Side-chain swaps in a minibinder against RNA polymerase subunit Rpo11

A phenylalanine on the target's C-terminal helix stood out at this site, with side chains from all three helices of the starting binder gathered around it. The target was DNA-directed RNA polymerase subunit Rpo11 from a Thermoprotei archaeon, and the binder was 90 residues long.

Target sequence: MKIRILERNERSMKFEVIGEGHTFCNLLRDFLIRNPDVEFAAYRIDHPLVSNPIFYLRTKESKPEDALKKAAEEIIKALEVFKSNFMKILKQSE

Starting binder sequence: SFEEILKAYNETFKEVYKEARKRGFSEKVIERIDEVKEAFGLQIILLMLSGYMSKKTYEKQKKEIVRLIEKFTEELFKEVRKELAEMAAQ

Predicted starting complex, target first:
Amino acid sequence: MKIRILERNERSMKFEVIGEGHTFCNLLRDFLIRNPDVEFAAYRIDHPLVSNPIFYLRTKESKPEDALKKAAEEIIKALEVFKSNFMKILKQSE
Amino acid sequence: SFEEILKAYNETFKEVYKEARKRGFSEKVIERIDEVKEAFGLQIILLMLSGYMSKKTYEKQKKEIVRLIEKFTEELFKEVRKELAEMAAQ
């Protein structure tokens, strides 16, 4: 998955989700529309066979928090743990 | 940074899918890997969008996604162990 930000404003973002399709984008939209801070969330795929999904988000009002570095480290660690445990299962079966 | 997370994410699943296909796991295992990958993908995008929501709302949705990751990981590993046992019995 790659993300390309096409437009970004104070309360809105338009971004492309490269390498994903309707299955992922429906899950993401469902999560976002349940968010009370979200005014609007939608996506489109202009040409499903050749086009990437384009996501649109608009929020009521938001304030950034300085938790991004810690959250980023947690996600990277969780990915490493997942892969390590998967590979351990494969090695134990050899 | 966000680019580092996406790099780690893409490399992780590239290697996991490669090993799963090399071992000849069924499409059921591949579907279980897809579920884990999508849940991690949701977490990453939620983090990217965290500046557009309150901390309370972000943490609530983060907890939901973490629970999905844990559930899907458990289901994947159960299926992997099952299929490895079946392979060893043949």
């Amino acid at each position: 998955m790659k993300i390309r930000i096409l437009e970004r404003n104070e309360r809105s973002m338009k971004f492309e989700v490269i390498g994903e399709g309707h299955t992922f984008c429906n899950l993401l939209r469902d999560f976002l529309i349940r968010n009370p801070d979200v005014e609007f969330a939608a996506y489109r795929i202009d040409h499903p066979l050749v086009s990437n999904p384009i996501f649109y988000l608009r929020t009521k009002e938001s304030k950034p928090e300085d938790a991004l570095k810690k959250a980023a480290e947690e996600i990277i660690k969780a990915l490493e743990v997942f892969k390590s445990n998967f590979m351990k299962i494969l090695k134990q079966s050899e | 940074s966000f680019e580092e997370i996406l790099k780690a994410y893409n490399e992780t699943f590239k290697e996991v899918y490669k090993e799963a296909r090399k071992r000849g796991f069924s499409e059921k295992v591949i579907e279980r890997i897809d579920e884990v990958k999508e849940a991690f993908g949701l977490q990453i995008i939620l983090l990217m969008l965290s500046g557009y929501m309150s901390k309370k709302t972000y943490e609530k949705q983060k907890k939901e996604i973490v629970r999905l990751i844990e559930k899907f990981t458990e289901e994947l590993f159960k299926e992997v162990r099952k299929e490895l046992a079946e392979m060893a019995a043949q």

All structures and changes in binding were computed, and none was measured experimentally. Each variant carried one or more swaps in the binder and was compared with the parent sequence, meaning the best design up to that point.

The first variant changed phenylalanine 40 to leucine and lysine 55 to arginine. Phe40, in the binder's second helix, had rested against the target's Ala78, Leu79 and Phe82, while Lys55, in a loop, had grazed its Glu65. Predicted binding was about the same, and the parent sequence stayed. Leu40 kept only target Leu79, and Arg55 brushed target Ala67, so a smaller hydrophobic residue at 40 seemed tolerable in this setting.

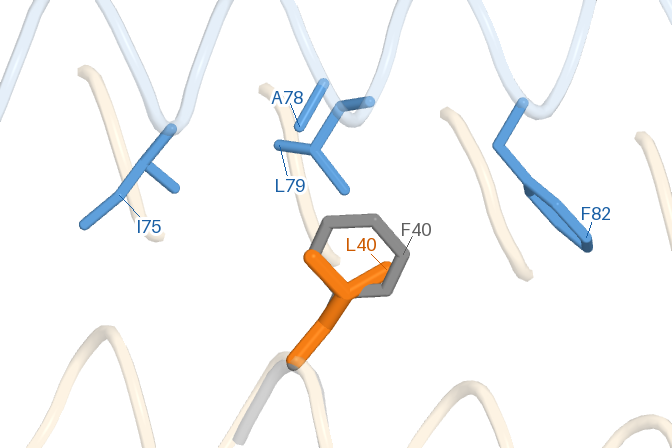
Phenylalanine 40 to leucine, with the old side chain in gray, the new one in orange, and target Ile75, Ala78, Leu79 and Phe82 in blue. Throughout, dashed lines are the polar contacts of just the one model drawn; the text counts only contacts that most of the models share.

The next variant changed glutamate 15 to tyrosine, alanine 20 to aspartate, phenylalanine 25 to valine and leucine 84 to tyrosine. Along the target's C-terminal helix, Glu15 had formed a salt bridge with Lys83, Ala20 had skimmed Phe86, Phe25 had covered Leu90, and Leu84 had met Ile89 and Ser93. The variant was predicted to bind far worse and could not be placed reliably. A lost salt bridge and a new charge beside a hydrophobic surface may both have contributed.

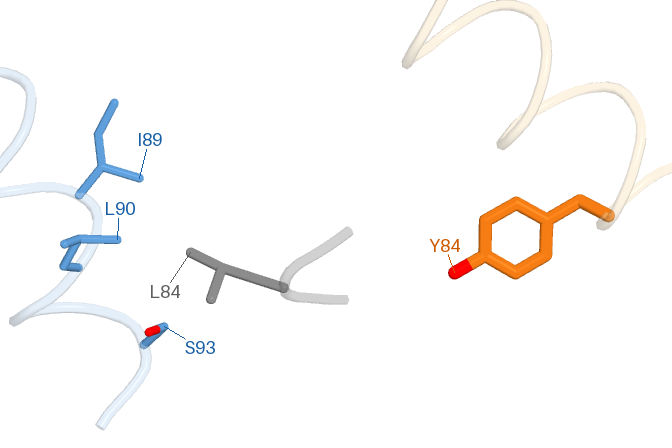
Leucine 84 to tyrosine, with the variant laid onto the parent's pose beside target Ile89, Leu90 and Ser93.

Isoleucine 5 to glutamate was paired with glycine 41 to alanine. Ile5, in the first helix, had touched target Ala72, Ile75 and Ile76, and Gly41, in the second, had hardly reached target Met1 and Phe24. The modelled interface improved, and both swaps entered the parent sequence. Glu5 kept the same neighbours, while Ala41 settled against Met1 and Phe24. The added methyl group plausibly filled a gap and steadied the helix, though neither swap was tested alone.

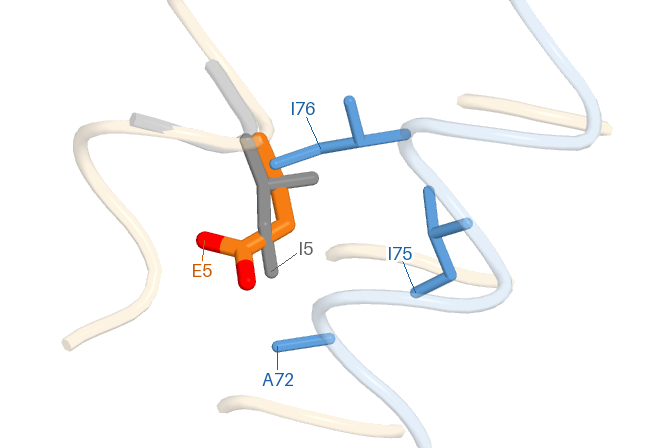
Isoleucine 5 to glutamate, beside target Ala72, Ile75 and Ile76.

Another variant combined tyrosine 9 to phenylalanine, phenylalanine 40 to leucine, isoleucine 45 to glutamine and serine 54 to aspartate. Tyr9 had touched target Met1, Phe40 the patch around target Phe82, and Ile45 target Met1, Ile3, Phe24 and Leu28. Ser54 had hydrogen-bonded to target Asp37. Predicted binding was far worse, with no dependable pose. Likely liabilities were a polar glutamine in a hydrophobic pocket and an aspartate facing another acid.

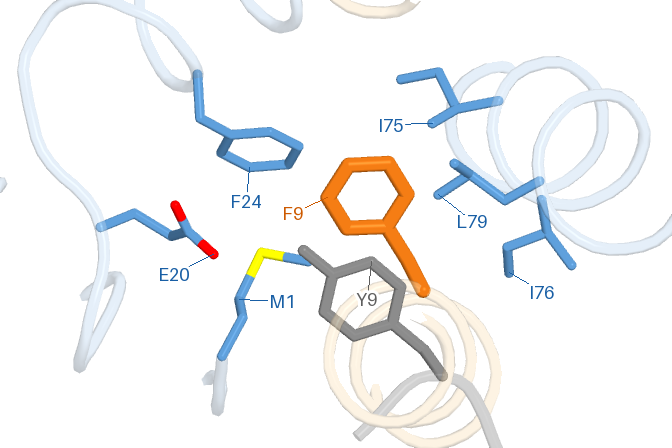
Tyrosine 9 to phenylalanine, with target Met1, Glu20, Phe24, Ile75, Ile76 and Leu79.

Tyrosine 9 to lysine came with arginine 23 to histidine, both in the first helix. Tyr9 had leaned on target Met1, and Arg23 had lain against target Leu90, hydrogen-bonding to its backbone and to Ser93. The modelled interface held about level, and neither swap was kept. Lys9 reached target Leu79, and His23 stayed on Leu90 without the hydrogen bonds. Binder Lys37 also lost its salt bridge to target Glu20, suggesting that these polar links were dispensable or their loss was offset.

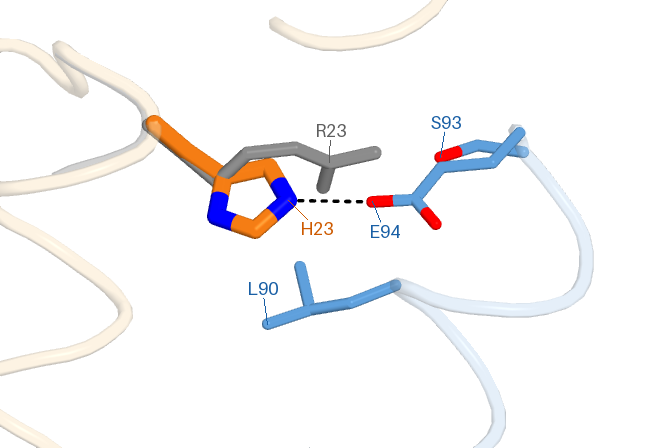
Arginine 23 to histidine, near target Leu90, Ser93 and Glu94.

Leucine 42 to proline was tried alone. From the second helix, Leu42 had nestled among target Phe24, Leu27, Leu28 and Phe31. The modelled interface deteriorated. Pro42 reached only Phe24 and Leu27, and the binder's Glu38 and Ile44 lost their packing too. Proline lacks the backbone hydrogen that a helix needs, so it probably disturbed its neighbours as well as covering less surface.

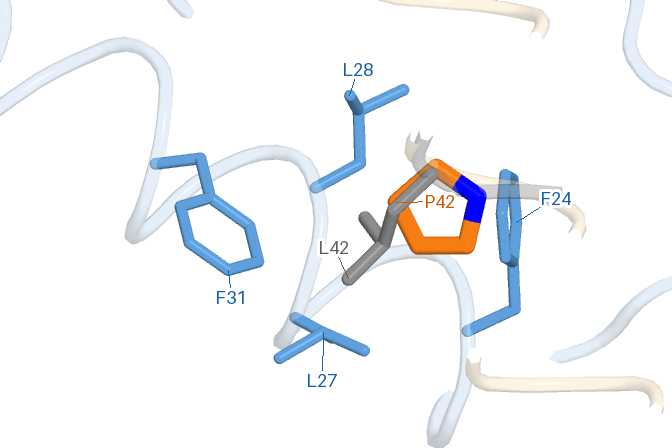
Leucine 42 to proline, with target Phe24, Leu27, Leu28 and Phe31.

Tyrosine 9 to lysine returned alongside glutamate 38 to aspartate, isoleucine 44 to leucine and threonine 57 to serine. Tyr9 had contacted target Met1, Glu38 had sat on target Phe24 near the like charge of Glu20, and Ile44 had met target Ile75. Thr57, in the third helix, had touched target Pro36 and hydrogen-bonded to Asp37. This variant was predicted to bind better and became the parent sequence. Lys9 moved to target Leu79, Asp38 and Leu44 kept the same partners, and Ser57 added a hydrogen bond to target Asn35. That bond may have helped, but the gain could not be assigned to one swap.

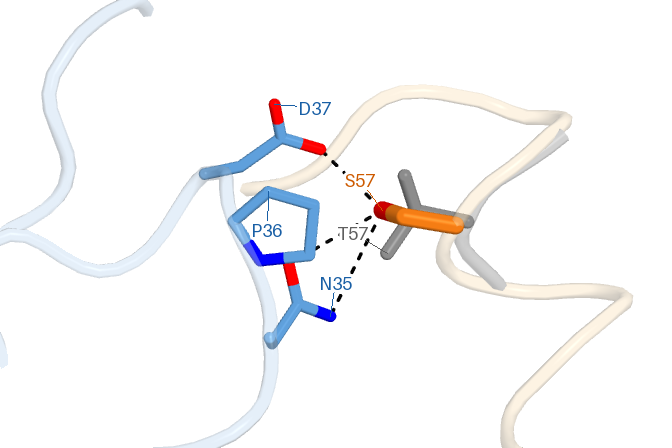
Threonine 57 to serine, beside target Asn35, Pro36 and Asp37.

Phenylalanine 2 to tyrosine was combined with leucine 49 to aspartate. Phe2 had touched target Ile3, and Leu49, late in the second helix, had sat among target Met13, Phe15, Leu32 and Leu57. The variant was predicted to bind far worse, and its placement was uncertain. The cost of burying a carboxylate in that hydrophobic pocket seemed the likelier cause.

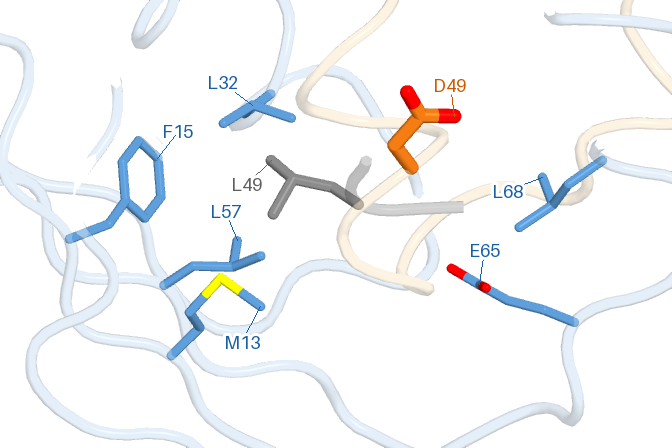
Leucine 49 to aspartate, with the variant laid onto the parent's pose near target Met13, Phe15, Leu32 and Leu57.

The next swaps were phenylalanine 2 to valine, arginine 23 to histidine, methionine 48 to alanine and tyrosine 52 to lysine. Phe2 and Met48 had shared target Ile3, with Met48 also on Phe15, and Arg23 had engaged target Leu90, Ser93 and Glu94. Tyr52 had lain along the target from Asn9 to Met13 and against Leu57 and Thr59. The modelled interface deteriorated sharply. Val2 and Ala48 made no lasting contact, and His23 kept only its packing on Leu90. Lys52 hydrogen-bonded to the target backbone but covered less surface. Lost packing over the target's strands was a plausible explanation.

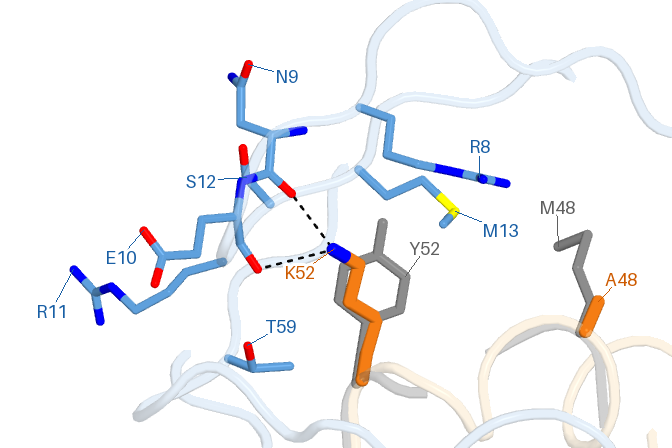
Tyrosine 52 to lysine and methionine 48 to alanine, with target Arg8 through Met13 and Thr59.

Glutamate 4 to isoleucine, glutamate 15 to glutamine, methionine 48 to aspartate and valine 80 to alanine were tried together. Glu4 and Val80 had only skirted the target's C-terminal helix, Glu15 had paired with target Lys83, and Met48 had covered target Ile3 and Phe15. Predicted binding was much worse. Gln15 still hydrogen-bonded to Lys83, but the other new residues found no steady partner. Suspicion again fell on the loss of Met48, without proof.

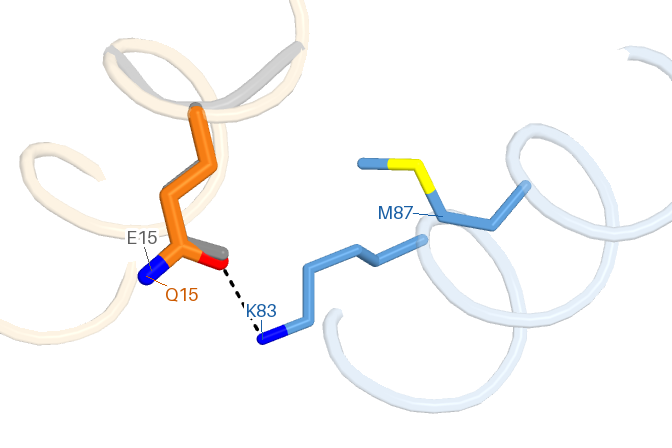
Glutamate 15 to glutamine, near target Lys83 and Met87.

Leucine 44 to isoleucine reversed an earlier swap at a residue resting on target Ile75. Predicted binding was essentially unchanged, and the parent sequence kept leucine. Ile44 touched Ile75 too, with small shifts in packing elsewhere. Either isomer seemed to serve, so this position probably had not driven the earlier gain.

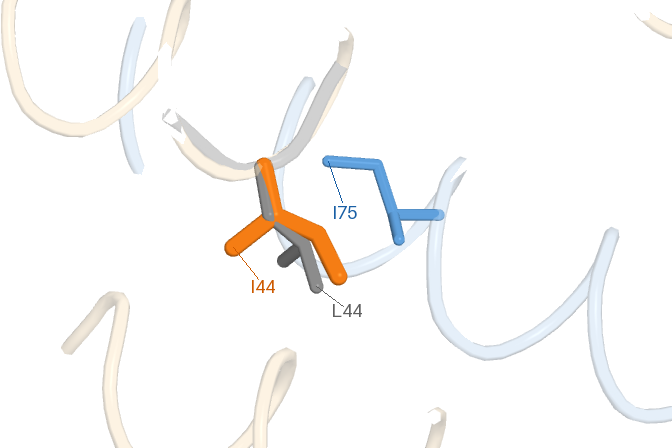
Leucine 44 to isoleucine, beside target Ile75.

Leucine 44 to glutamate altered the same contact with target Ile75. The variant was predicted to bind worse. Glu44 only brushed target Met1, Ile75 and Leu79, which suggested that this position needed a hydrophobic side chain more than a particular branching pattern.

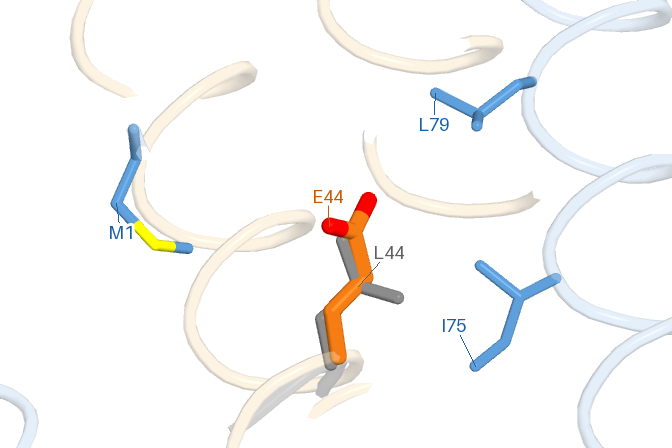
Leucine 44 to glutamate, with target Met1, Ile75 and Leu79.

Another variant carried glutamate 19 to lysine, phenylalanine 40 to leucine, leucine 42 to glutamate and phenylalanine 77 to leucine. Glu19 had touched target Met87, and Leu42 the target helix bearing Phe24 and Phe31. Phe40 and Phe77 had both met target Phe82, with Phe77 extending to Asn85, Phe86 and Ile89. Predicted binding was far worse, and no trustworthy pose emerged. Adding a charge at 42 while removing the rings probably weakened packing on both target helices.

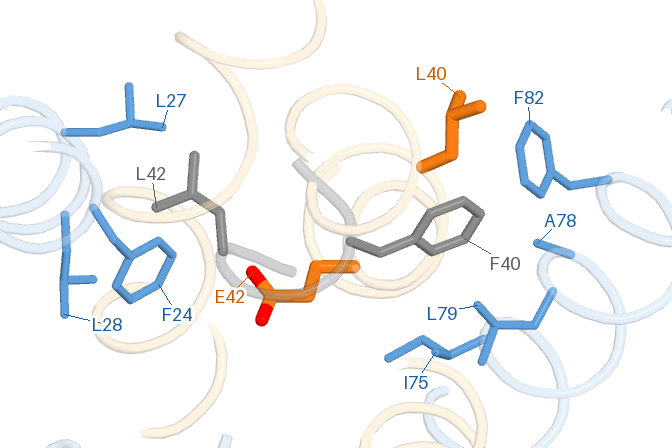
Phenylalanine 40 to leucine and leucine 42 to glutamate, with the variant laid onto the parent's pose near target Phe24, Leu27, Leu28, Leu79 and Phe82.

Phenylalanine 13 to tyrosine, glutamate 15 to lysine, methionine 48 to leucine and leucine 49 to phenylalanine followed. Phe13 had contacted target Phe82, Glu15 had bridged to target Lys83, and Met48 and Leu49 had covered the strands around target Phe15. The modelled interface deteriorated greatly. Tyr13 touched target Leu79 and Phe82, but Lys15 faced the like charge of Lys83, Leu48 scarcely reached the target, and Phe49 lacked the contact with target Leu32. Repulsion and a poorer fit could each have mattered.

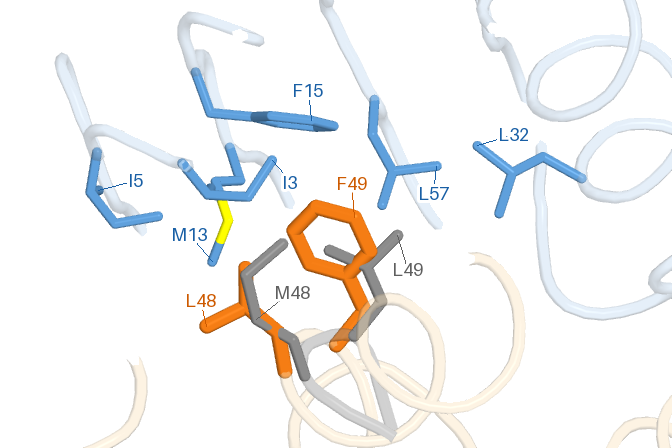
Leucine 49 to phenylalanine and methionine 48 to leucine, with target Ile3, Ile5, Met13, Phe15, Leu32 and Leu57.

Phenylalanine 13 to tyrosine was then paired with phenylalanine 40 to leucine. Both rings had pressed on target Phe82. The variant was predicted to bind far worse and had no reliable placement. Because Leu40 had been tolerated in the first variant, the fault may have lain with the hydroxyl of Tyr13, the combination, or the changed parent sequence.

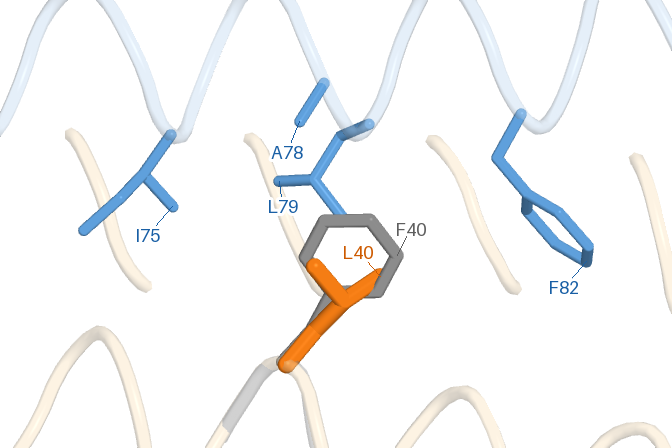
Phenylalanine 40 to leucine, beside target Ile75, Ala78, Leu79 and Phe82.

A further variant changed glutamate 19 to isoleucine, phenylalanine 40 to isoleucine, threonine 73 to isoleucine and leucine 84 to glutamine. Glu19 had met target Met87, Phe40 and Thr73 had shared target Phe82, and Leu84 had touched target Ile89 and Ser93. The modelled interface deteriorated severely, and the binder sat differently. Ile40 now met target Leu27 and Leu79, Ile73 met target Ala72, Gln84 grazed target Arg8, and Ile19 had no stable partner. The original residues may together have set the binder's position along the target helix.

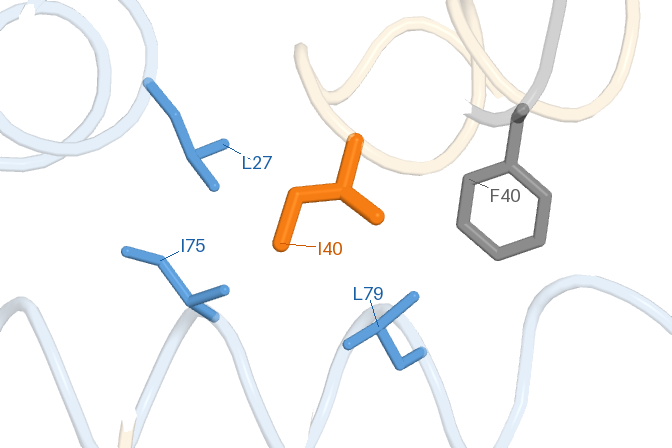
Phenylalanine 40 to isoleucine, with the parent binder laid onto the variant's pose near target Leu27, Ile75 and Leu79.

Leucine 47 to glutamate was tried alone. From the second helix, Leu47 had lain against target Leu68, Ala71, Ala72 and Ile75. The variant was predicted to bind better, and the swap was kept. Glu47 retained only Ile75 and formed no salt bridge, so the contacts did not explain the gain.

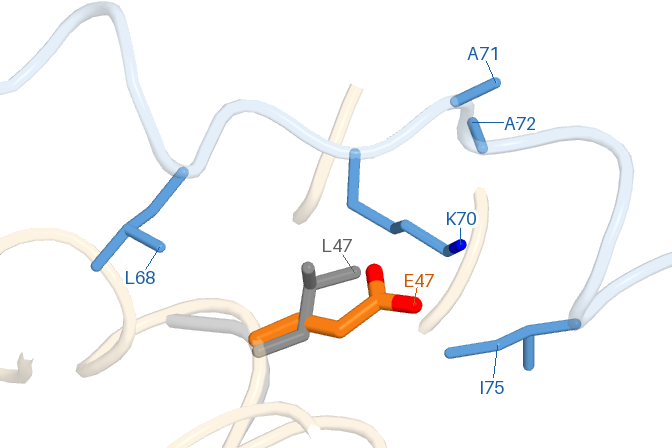
Leucine 47 to glutamate, with target Leu68, Lys70, Ala71, Ala72 and Ile75.

That variant was the best overall, differing from the start by Glu5, Lys9, Asp38, Ala41, Leu44, Glu47 and Ser57. Its interface was modelled with confidence, and it was predicted to bind far better than the starting design.

Final binder sequence: SFEEELKAKNETFKEVYKEARKRGFSEKVIERIDEVKDAFALQLILEMLSGYMSKKSYEKQKKEIVRLIEKFTEELFKEVRKELAEMAAQ

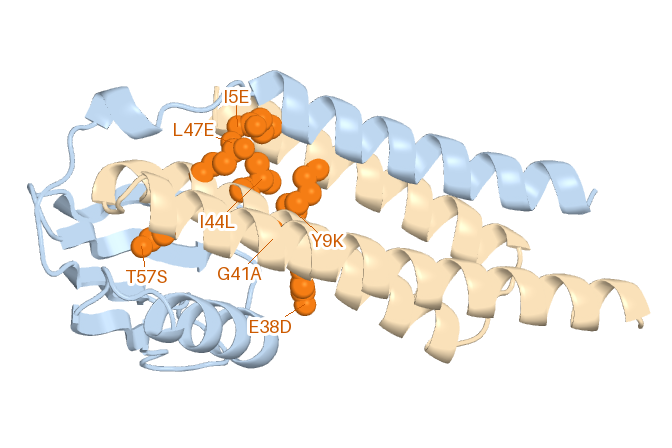
The whole final complex, with the target in pale blue, the binder in pale orange, and side chains that differ from the start as orange spheres.

The predictions favored a hydrophobic face on the binder's second helix: alanine at 41 against target Met1 and Phe24, Leu42 and Ile45 around target Leu28, and leucine or isoleucine at 44 on target Ile75. They also favored keeping binder Met48, Leu49 and Tyr52 over the target's strands, and Phe13, Phe40 and Phe77 around target Phe82. At the margins, the preferred designs had an acid at 15 facing target Lys83 and small hydroxyl side chains at 54 and 57 beside target Asp37. Most of these preferences rested on grouped swaps and were less certain than those at 42, 44 and 47.

The predictions disfavored proline at 42 and glutamate at 44, along with combinations that put acids at 42, 48 or 49, glutamine at 45 or tyrosine at 13. Charge was accommodated at 5 and 9, however, and glutamate was preferred to leucine at 47, so a hydrophobic contact in the model did not always call for a hydrophobic residue.